# Fitting a nanobody to a uracil-DNA glycosylase-like domain

A binder at this site had to cover nonpolar side chains spread over helices and strands, while accommodating a bulky tryptophan, charged lysines and exposed backbone. Burying such groups releases water, but any polar atom buried with them needs a new partner. The target was a uracil-DNA glycosylase-like domain-containing protein from Gammaproteobacteria, possibly just one domain of it. All structures and effects here were computed, not measured by experiment.

Target sequence: MLQPKIMLSVGRISAQSLLQTDTPVGRLRGRVHRFGEGQIPLVVTYHPAYLLRSPDQKAKAWDDLQLAVKTFSNLT

Starting nanobody: QVQLVESGGGLVQAGGSLRLSCAASGSISSINAMGWYRQAPGKERELVAAIFFGDVTNYADSVKGRFTISRDNAKNTVYLQMNSLKPEDTAVYYCNFIDLPRGGVFYLRGNYWGKGTPVTVSS

Here is the predicted structure of the unmutated complex.
């Protein structure tokens, strides 16, 4: 990706690698983080495999995607 | 860029069924999120159903058990099967397409809306 305007990380392993944290996804989601020297907006949400086991979290994952979309609209 | 065409709306009696279709064309990644929203006169646009991250589906409480979202990746088309329709379902239904290519993580490339398809449910 040459210059992504916004990133969406799904699952703890991806979020841990990008943000250098052990914080669970439930505490990371719902807000916009910044990644790297470029301060690229990053939204964190649940991994699809987790959502299959925890269907009550599907609405939260969709909310996170909408947060990413709203953030994207503000950049364009 | 992506173009969306909704179809399948119309007039139906309460208790009836409709199937909405939204066909996406253009520069489309293999990974995307699609959803249906609706807007009734005097109300805010609201989520009806979404399908994302492959097969994860999410529904508004008001339509659970009556509406089913599905998709056909070969045709780049998402469907909304609406059963047991009520007058309260009367609205313009809009298709939403979110382009989410992946290269390690997902990158949001675009967000697109259809022009809408009206649905009227008469009592």
């Amino acid at each position: 990706m040459l210059q992504p305007k916004i990133m969406l990380s799904v699952g703890r392993i991806s979020a841990q690698s990008l943000l250098q944290t052990d914080t669970p996804v439930g505490r990371l989601r719902g807000r916009v983080h910044r990644f790297g020297e470029g301060q690229i907006p990053l939204v964190v949400t649940y991994h699809p495999a987790y959502l299959l086991r925890s269907p009550d979290q599907k609405a939260k994952a969709w909310d996170d995607l909408q947060l990413a979309v709203k953030t994207f609209s503000n950049l364009t | 860029q992506v173009q969306l065409v909704e179809s399948g709306g119309g007039l139906v009696q309460a208790g009836g069924s409709l199937r909405l279709s939204c066909a996406a064309s253009g520069s489309i990644s293999s990974i995307n999120a699609m959803g249906w929203y609706r807007q009734a006169p005097g109300k805010e646009r609201e989520l009806v159903a979404a399908i994302f991250f492959g097969d994860v589906t999410n529904y508004a409480d008001s339509v659970k058990g009556r509406f089913t979202i599905s998709r056909d990746n070969a045709k780049n088309t998402v469907y909304l099967q609406m059963n047991s329709l009520k007058p309260e379902d009367t609205a313009v239904y809009y298709c939403n397409f979110i382009d989410l290519p992946r290269g390690g993580v997902f990158y949001l490339r675009g967000n697109y809306w259809g022009k809408g398809t009206p649905v009227t449910v008469s009592s």

Numbering runs sequentially along each chain, not by an antibody scheme. Initially, the nanobody's framework and CDR2 surrounded target W62, while CDR3 paired with the backbone of target I6 and L8. Each mutant was built on and compared with the incumbent, the best design up to that point.

## F52->T and N58->E

Computed binding went down sharply with F52->T and N58->E. In the incumbent, F52 had rested on target A61 and W62, and N58 on target K58 and A59. The mutant could not be placed reliably, so its contacts offered no explanation.

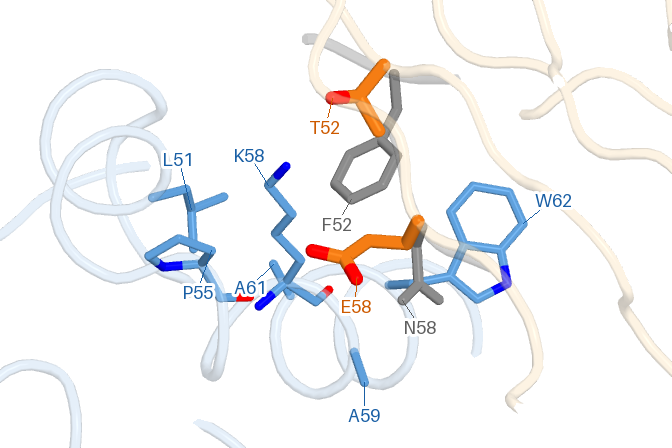
F52->T and N58->E are laid onto the earlier pose near target K58, A59, A61 and W62, with old side chains gray, new ones orange and target residues blue. Throughout, dashed lines are the polar contacts of just the one model drawn; only those that persist from model to model count as bonds in the text.

## A50->Y, V56->Y and R109->V

Together, A50->Y, V56->Y and R109->V were predicted to impair binding. Binder Y50 still touched target W62, and V109 reached target I6, but Y56 left target P48 and L51 for A59 and W62. Binder F53 also lost target L8, V10 and T45, suggesting that the added rings displaced CDR2.

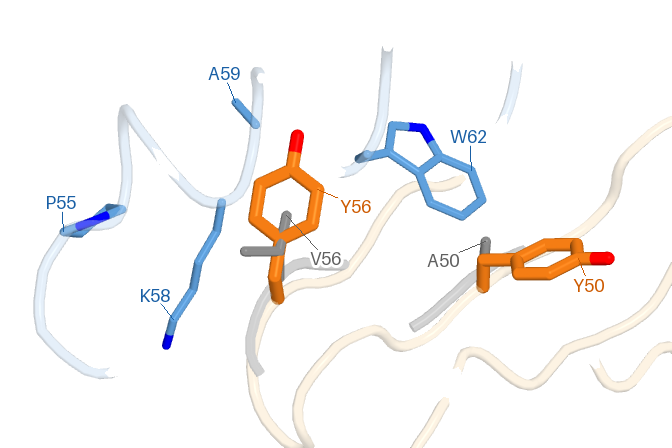
A50->Y and V56->Y are shown near target K58, A59 and W62, with the old binder laid onto the new pose.

## A33->M, F52->L and T57->V

The modelled interaction got weaker with A33->M, F52->L and T57->V. Binder M33 covered target W62 and L65, which alanine had only grazed, while L52 and V57 preserved their predecessors' contacts. However, binder L100 moved from target L65 to L8, and N58 lost target A59. The methionine may have taken up room its neighbours needed.

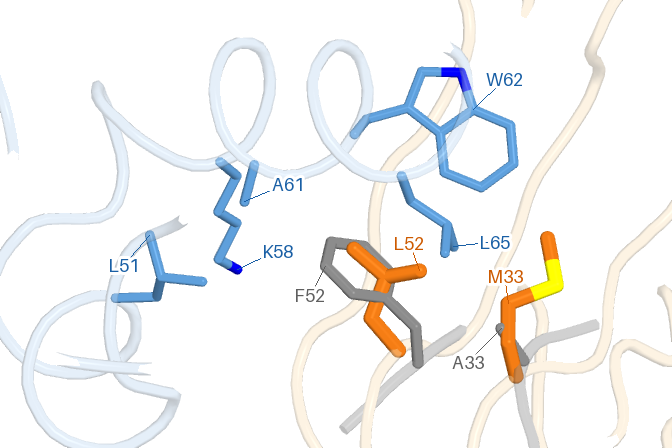
A33->M and F52->L are shown beside target A61, W62 and L65.

## V56->I and G110->T

V56->I with G110->T was predicted to be harmful. The longer isoleucine kept target P48, L51 and K58 and added L52, while binder position 110 still only brushed target F72. Elsewhere, binder I98 came off target L65, a loss that may have outweighed the gain.

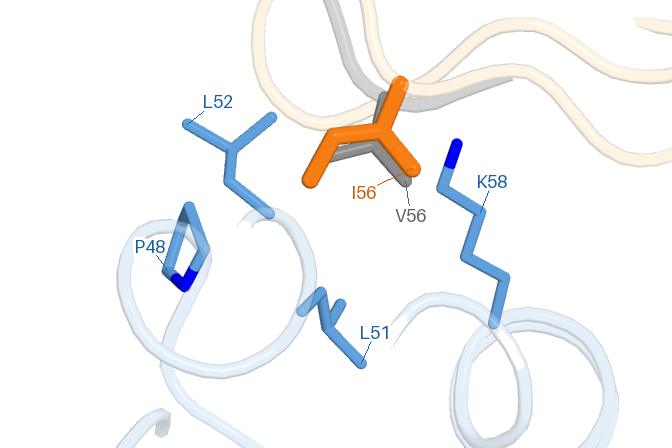
V56->I is shown among target P48, L51, L52 and K58.

## A50->R, L108->I and N111->S

A mutant carrying A50->R, L108->I and N111->S was far less likely to bind, by the model, and had no dependable pose. Binder A50 had faced target W62, L108 had nestled among target I6, A68, V69 and F72, and N111 had touched V69. Burying an arginine or moving the leucine's branch point could each have been costly.

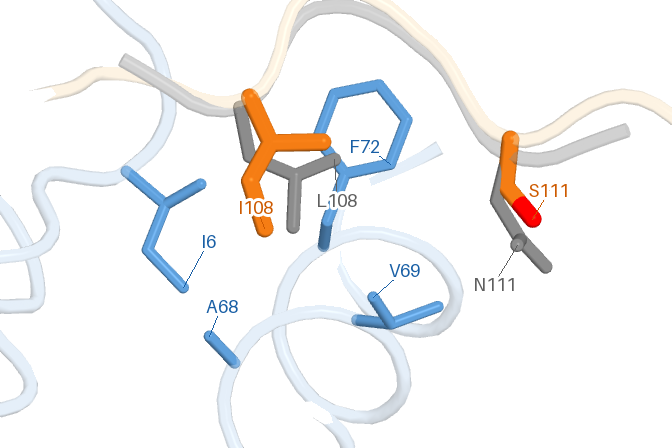
L108->I and N111->S are shown near target I6, A68, V69 and F72.

## I98->F and L100->I

I98->F and L100->I sent computed binding steeply down, leaving the pose uncertain. Both original residues had lain against target L65, with binder I98 also reaching target V69. Since both replacements were nonpolar, shape was the likelier problem.

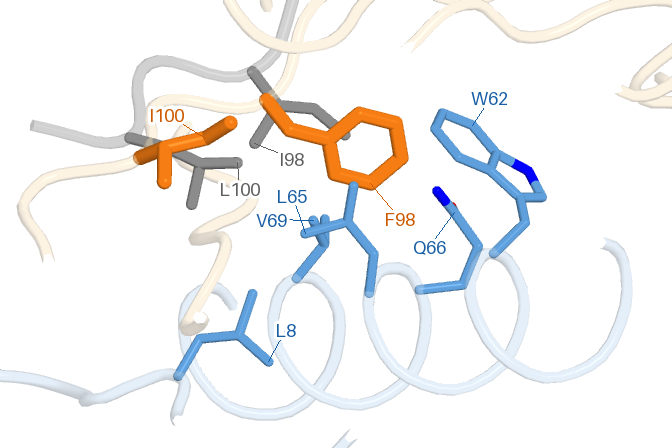
I98->F and L100->I are laid onto the earlier pose near target L65 and V69.

## F53->L and R109->L

F53->L with R109->L was predicted to be harmless, though no improvement. Binder L53 kept target V10 but gave up the ring's contacts with L8, T45 and P48, and position 109 remained peripheral. Binder L100 picked up target L8, perhaps compensating. The incumbent stayed.

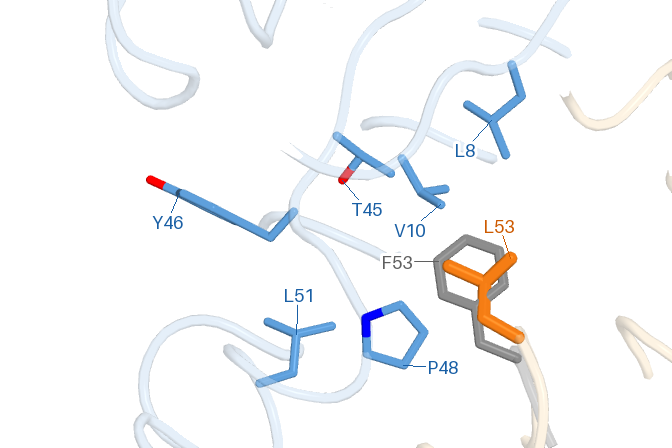
F53->L is shown beside target L8, V10, T45 and P48.

## A33->N and F52->V

Computed binding went up with A33->N and F52->V, and both edits were carried forward. Although smaller than phenylalanine, binder V52 kept target A61 and W62 and added L65, which N33 now also touched. Binder V56 gained target L52 and L100 gained target L8, while Y37 lost its hydrogen bond to target Q66. The compact valine may have let the surfaces settle closer, but its effect was not separated from the asparagine's.

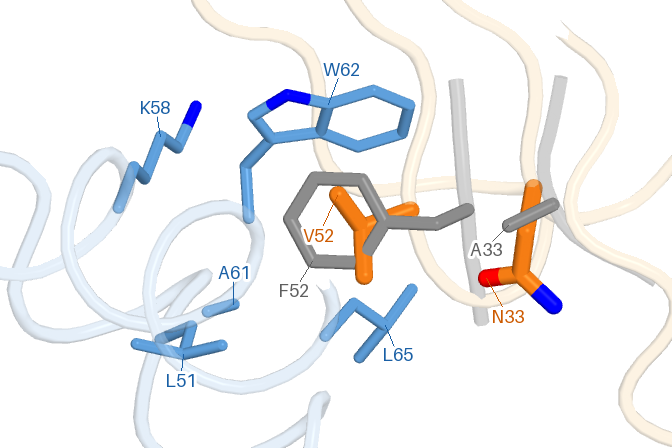
A33->N and F52->V are shown beside target A61, W62 and L65.

## D99->E and P101->R

D99->E and P101->R were predicted to improve binding, and this mutant became the incumbent. The contacts did not explain why. Binder position 99 had no lasting contact before or after, R101 brought a positive charge near the like-charged target K5, and L100 lost target L8. Replacing proline may have relaxed CDR3.

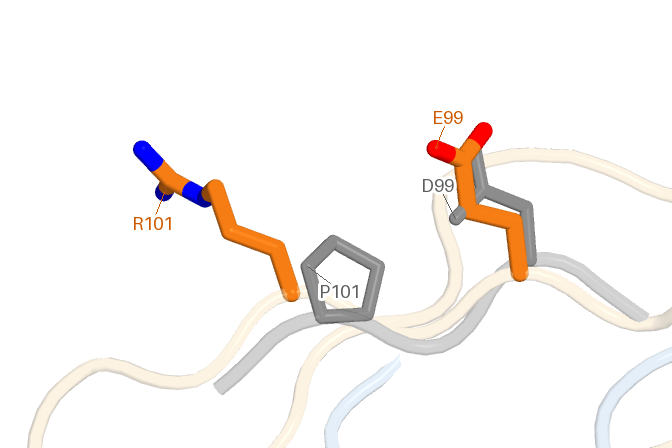
D99->E and P101->R are shown with no target residue close enough to be drawn.

## N33->F and V56->W

With N33->F and V56->W, the modelled interaction got much weaker. Binder F33 still touched target L65, but W56 kept only L51 of the valine's target partners and reached A61. The pose shifted, breaking the hydrogen bond from binder Y37 to target W62 and pulling binder V52 off target A61 and W62. The rings were probably too bulky for the original fit.

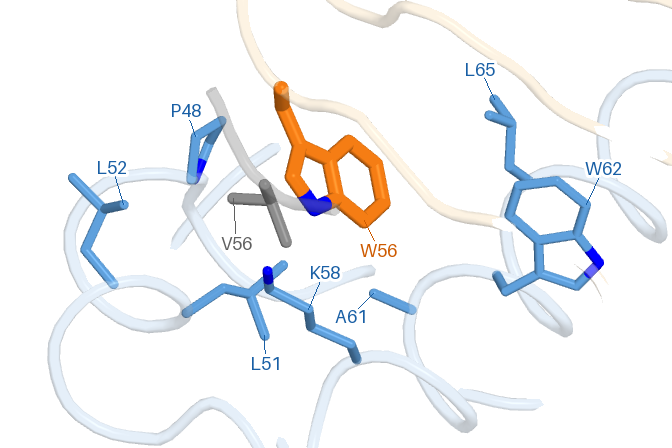
V56->W is shown among target P48, L51, L52, K58 and A61.

## N33->S, D55->H and N58->V

The combination of N33->S, D55->H and N58->V was predicted to be very harmful. Binder H55 gained packing against target P48 and L52, but S33 scarcely reached target L65, and V58 traded target A59 for K58 and W62. Binder V52 lost target A61 and L100 lost target L65, so gains at the rim apparently came at the centre's expense.

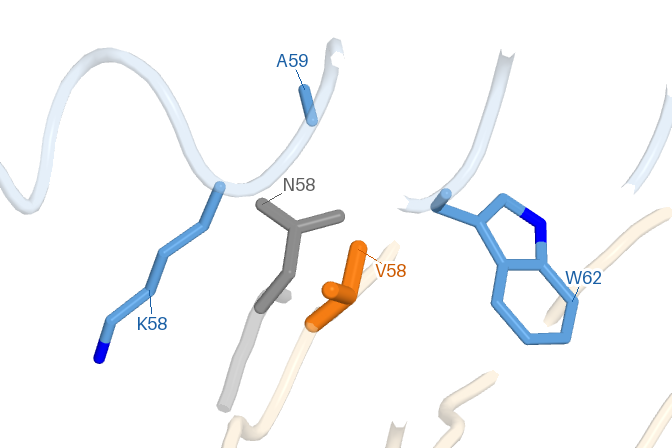
N58->V is shown beside target K58, A59 and W62.

## M34->L, T57->I and R109->V

M34->L, T57->I and R109->V made the nanobody more likely to bind, by the model, and all were carried forward. None of these positions made substantial contact just before or after the change. Binder N96 newly met target W62, while F53 lost target L8 and T45 and V56 lost target L52. Any benefit was probably indirect, perhaps through how the loops were supported.

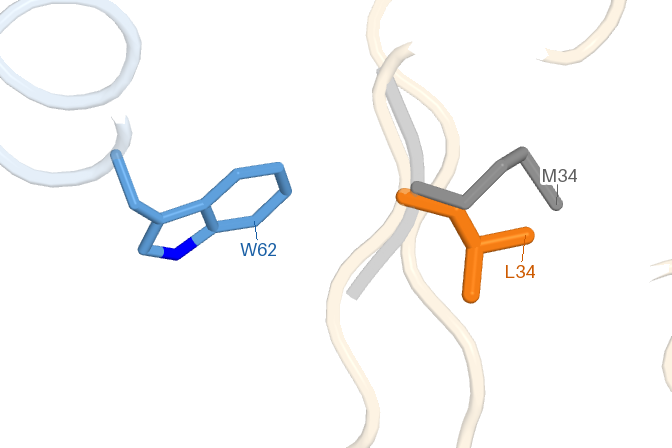
M34->L is shown near target W62.

## G35->S and V56->L

Computed binding fell a long way with G35->S and V56->L. Binder S35, like glycine, hardly touched target W62, and L56 exchanged target K58 for L52. Binder Y37 lost its hydrogen bond to target W62, while V52 and N58 lost target A61 and A59, respectively. Even modest added bulk seemed to unseat this face.

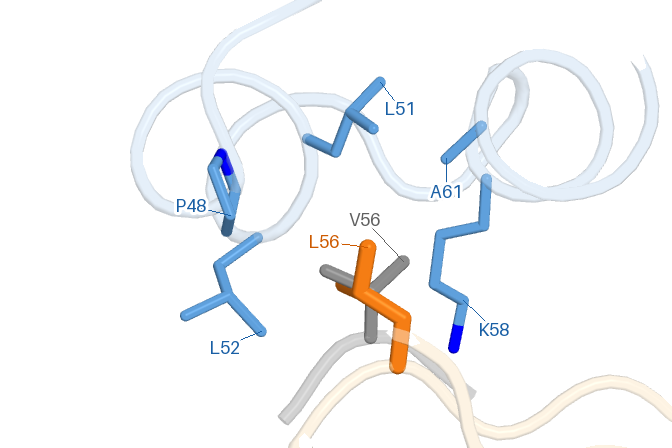
V56->L is shown among target P48, L51, L52 and K58.

## N58->R, F106->W and Y107->N

N58->R, F106->W and Y107->N were predicted to impair binding severely. Binder W106 preserved the backbone pairing with target L8 and added P48, but N107 largely lost the tyrosine's packing on target K5 and M7. Binder R58 left target K58 and A59 for W62, perhaps repelled by the lysine, and Y37 no longer hydrogen-bonded to that tryptophan.

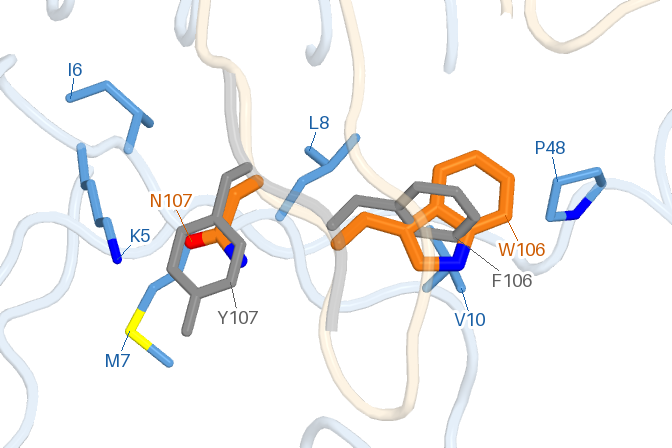
F106->W and Y107->N are shown near target K5, M7, L8, V10 and P48.

## N33->V, N58->H and N111->F

After N33->V, N58->H and N111->F, the nanobody was much less likely to bind, by the model. The asparagines had touched target L65, K58 and A59, and V69, respectively. Without a trustworthy pose, the loss could not be traced to any one replacement.

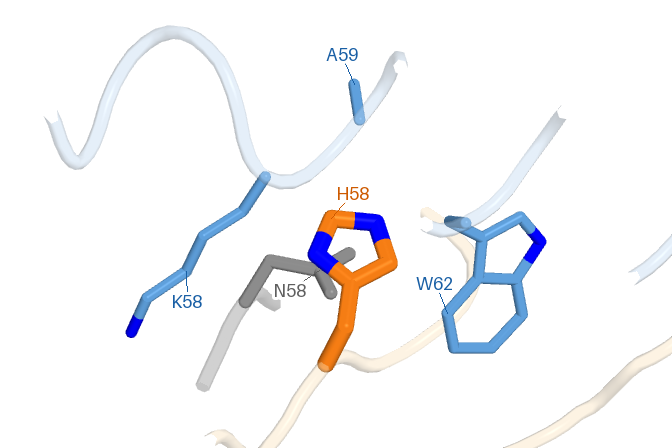
N58->H is shown near target K58, A59 and W62.

## N33->Y, I98->F and L100->M

The modelled interaction weakened greatly with N33->Y, I98->F and L100->M, and no reliable pose emerged. All the original residues had converged on target L65, with binder I98 also touching target W62 and V69. Crowding was plausible, and would fit the earlier mutant containing I98->F.

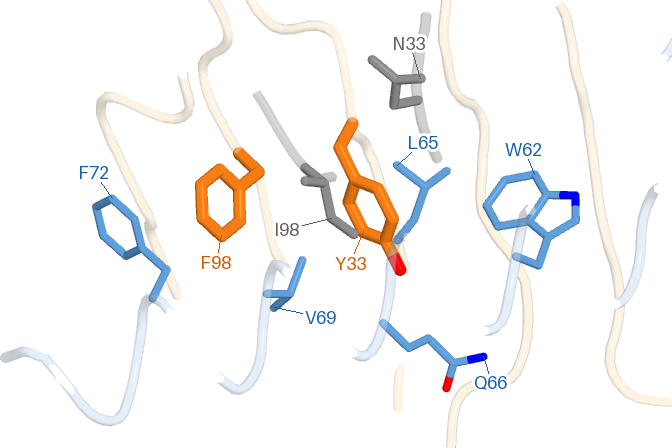
N33->Y and I98->F are shown near target W62, L65 and V69.

## V52->T, I57->T and V105->T

V52->T, I57->T and V105->T were predicted to be strongly harmful. New hydrogen bonds joined binder residue 57 to target K58 and binder T105 to the backbone of target L8. But binder T52 lost target A61 and L65, Y37 lost its bond to target W62, and N58 lost its packing. Threonine resembles valine in shape, so its hydroxyl may have suited the nonpolar surroundings of binder position 52 poorly.

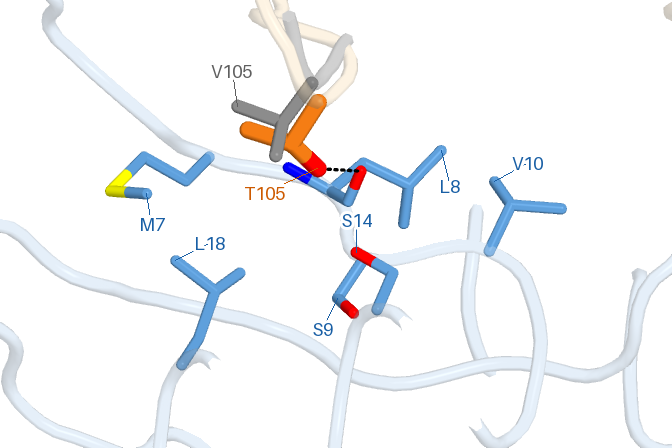
V105->T is shown beside target M7, L8 and S9.

## V105->I, Y107->W and N111->M

Computed binding went down with V105->I, Y107->W and N111->M. Binder I105 extended from target M7 to L8 and S9, W107 stayed on target K5 and M7, and M111 stayed on target V69. With the old contacts preserved, the decline had no evident cause.

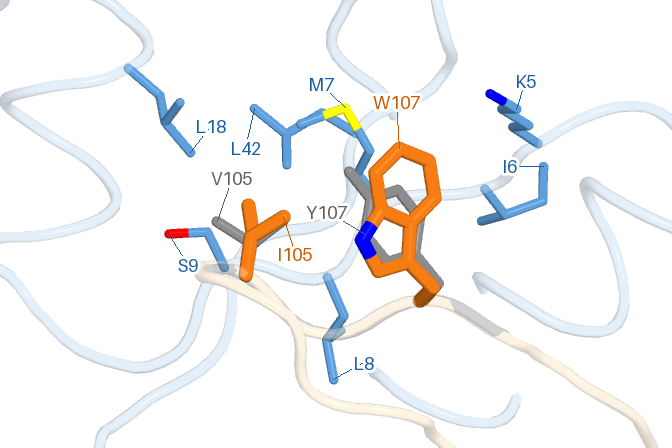
V105->I and Y107->W are shown beside target K5, M7, L8 and S9.

## G35->E and Y107->D

The modelled interaction got far weaker with G35->E and Y107->D. Binder E35 formed hydrogen bonds to target W62 and Q66, but Y37 lost its own bond to that tryptophan. Binder D107 abandoned target K5 and M7 for P4. The new bonds probably could not repay the cost of burying a carboxylate and removing an aromatic ring.

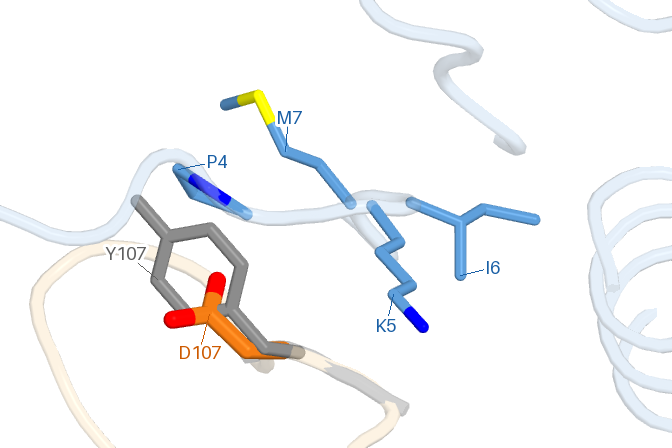
Y107->D is shown near target P4, K5 and M7.

## The overall best design

The best design carried A33->N, M34->L, F52->V, T57->I, D99->E, P101->R and R109->V. Its interface was modelled with confidence, and its predicted binding was far better than the starting nanobody's.

Final sequence: QVQLVESGGGLVQAGGSLRLSCAASGSISSINNLGWYRQAPGKERELVAAIVFGDVINYADSVKGRFTISRDNAKNTVYLQMNSLKPEDTAVYYCNFIELRRGGVFYLVGNYWGKGTPVTVSS

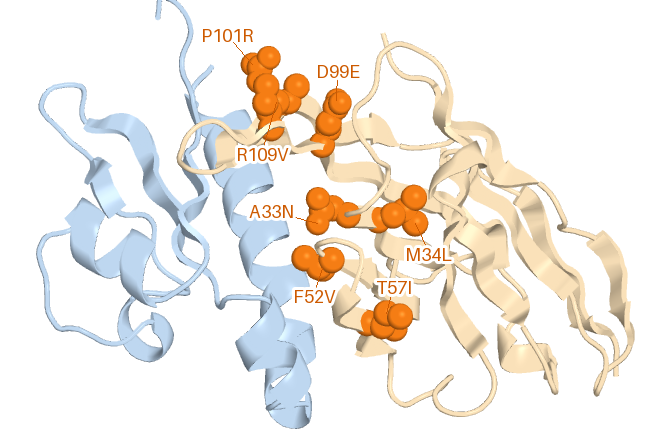
The whole final complex is shown with the target pale blue, the binder pale orange and side chains that differ from the start as orange spheres.

## What this target wants from a binder

The predictions favored a close fit around target W62 and L65. Binder L47, A50, V52, N96 and I98 enclosed the tryptophan, and N33, V52, I98 and L100 covered the leucine. Mostly compact or aliphatic side chains suited this centre, along with hydrogen bonds from binder Y37 to target W62 and from N96 to target Q66. Every mutant seen to lose the Y37 bond to W62 was predicted to bind far worse.

Along the target's strand, the favored designs kept backbone pairing from binder F106 to target L8 and from L108 to target I6. They placed binder V105 and an aromatic Y107 against target M7, with the L108 side chain reaching target V69 and F72. In CDR2, they retained a small nonpolar V56 against target P48 and L51, and a neutral, polar N58 beside target K58 and A59. Binder positions 53 and 109 appeared more tolerant.

The predictions argued against enlarging binder G35, A50, V56 or I98, putting rings at 33 or threonine at 52, replacing N58, or placing a small polar residue at 107. Since edits always came in groups, these were patterns rather than isolated effects. Extra contacts or hydrogen bonds alone did not ensure better predicted binding, and some favored edits hardly touched the target.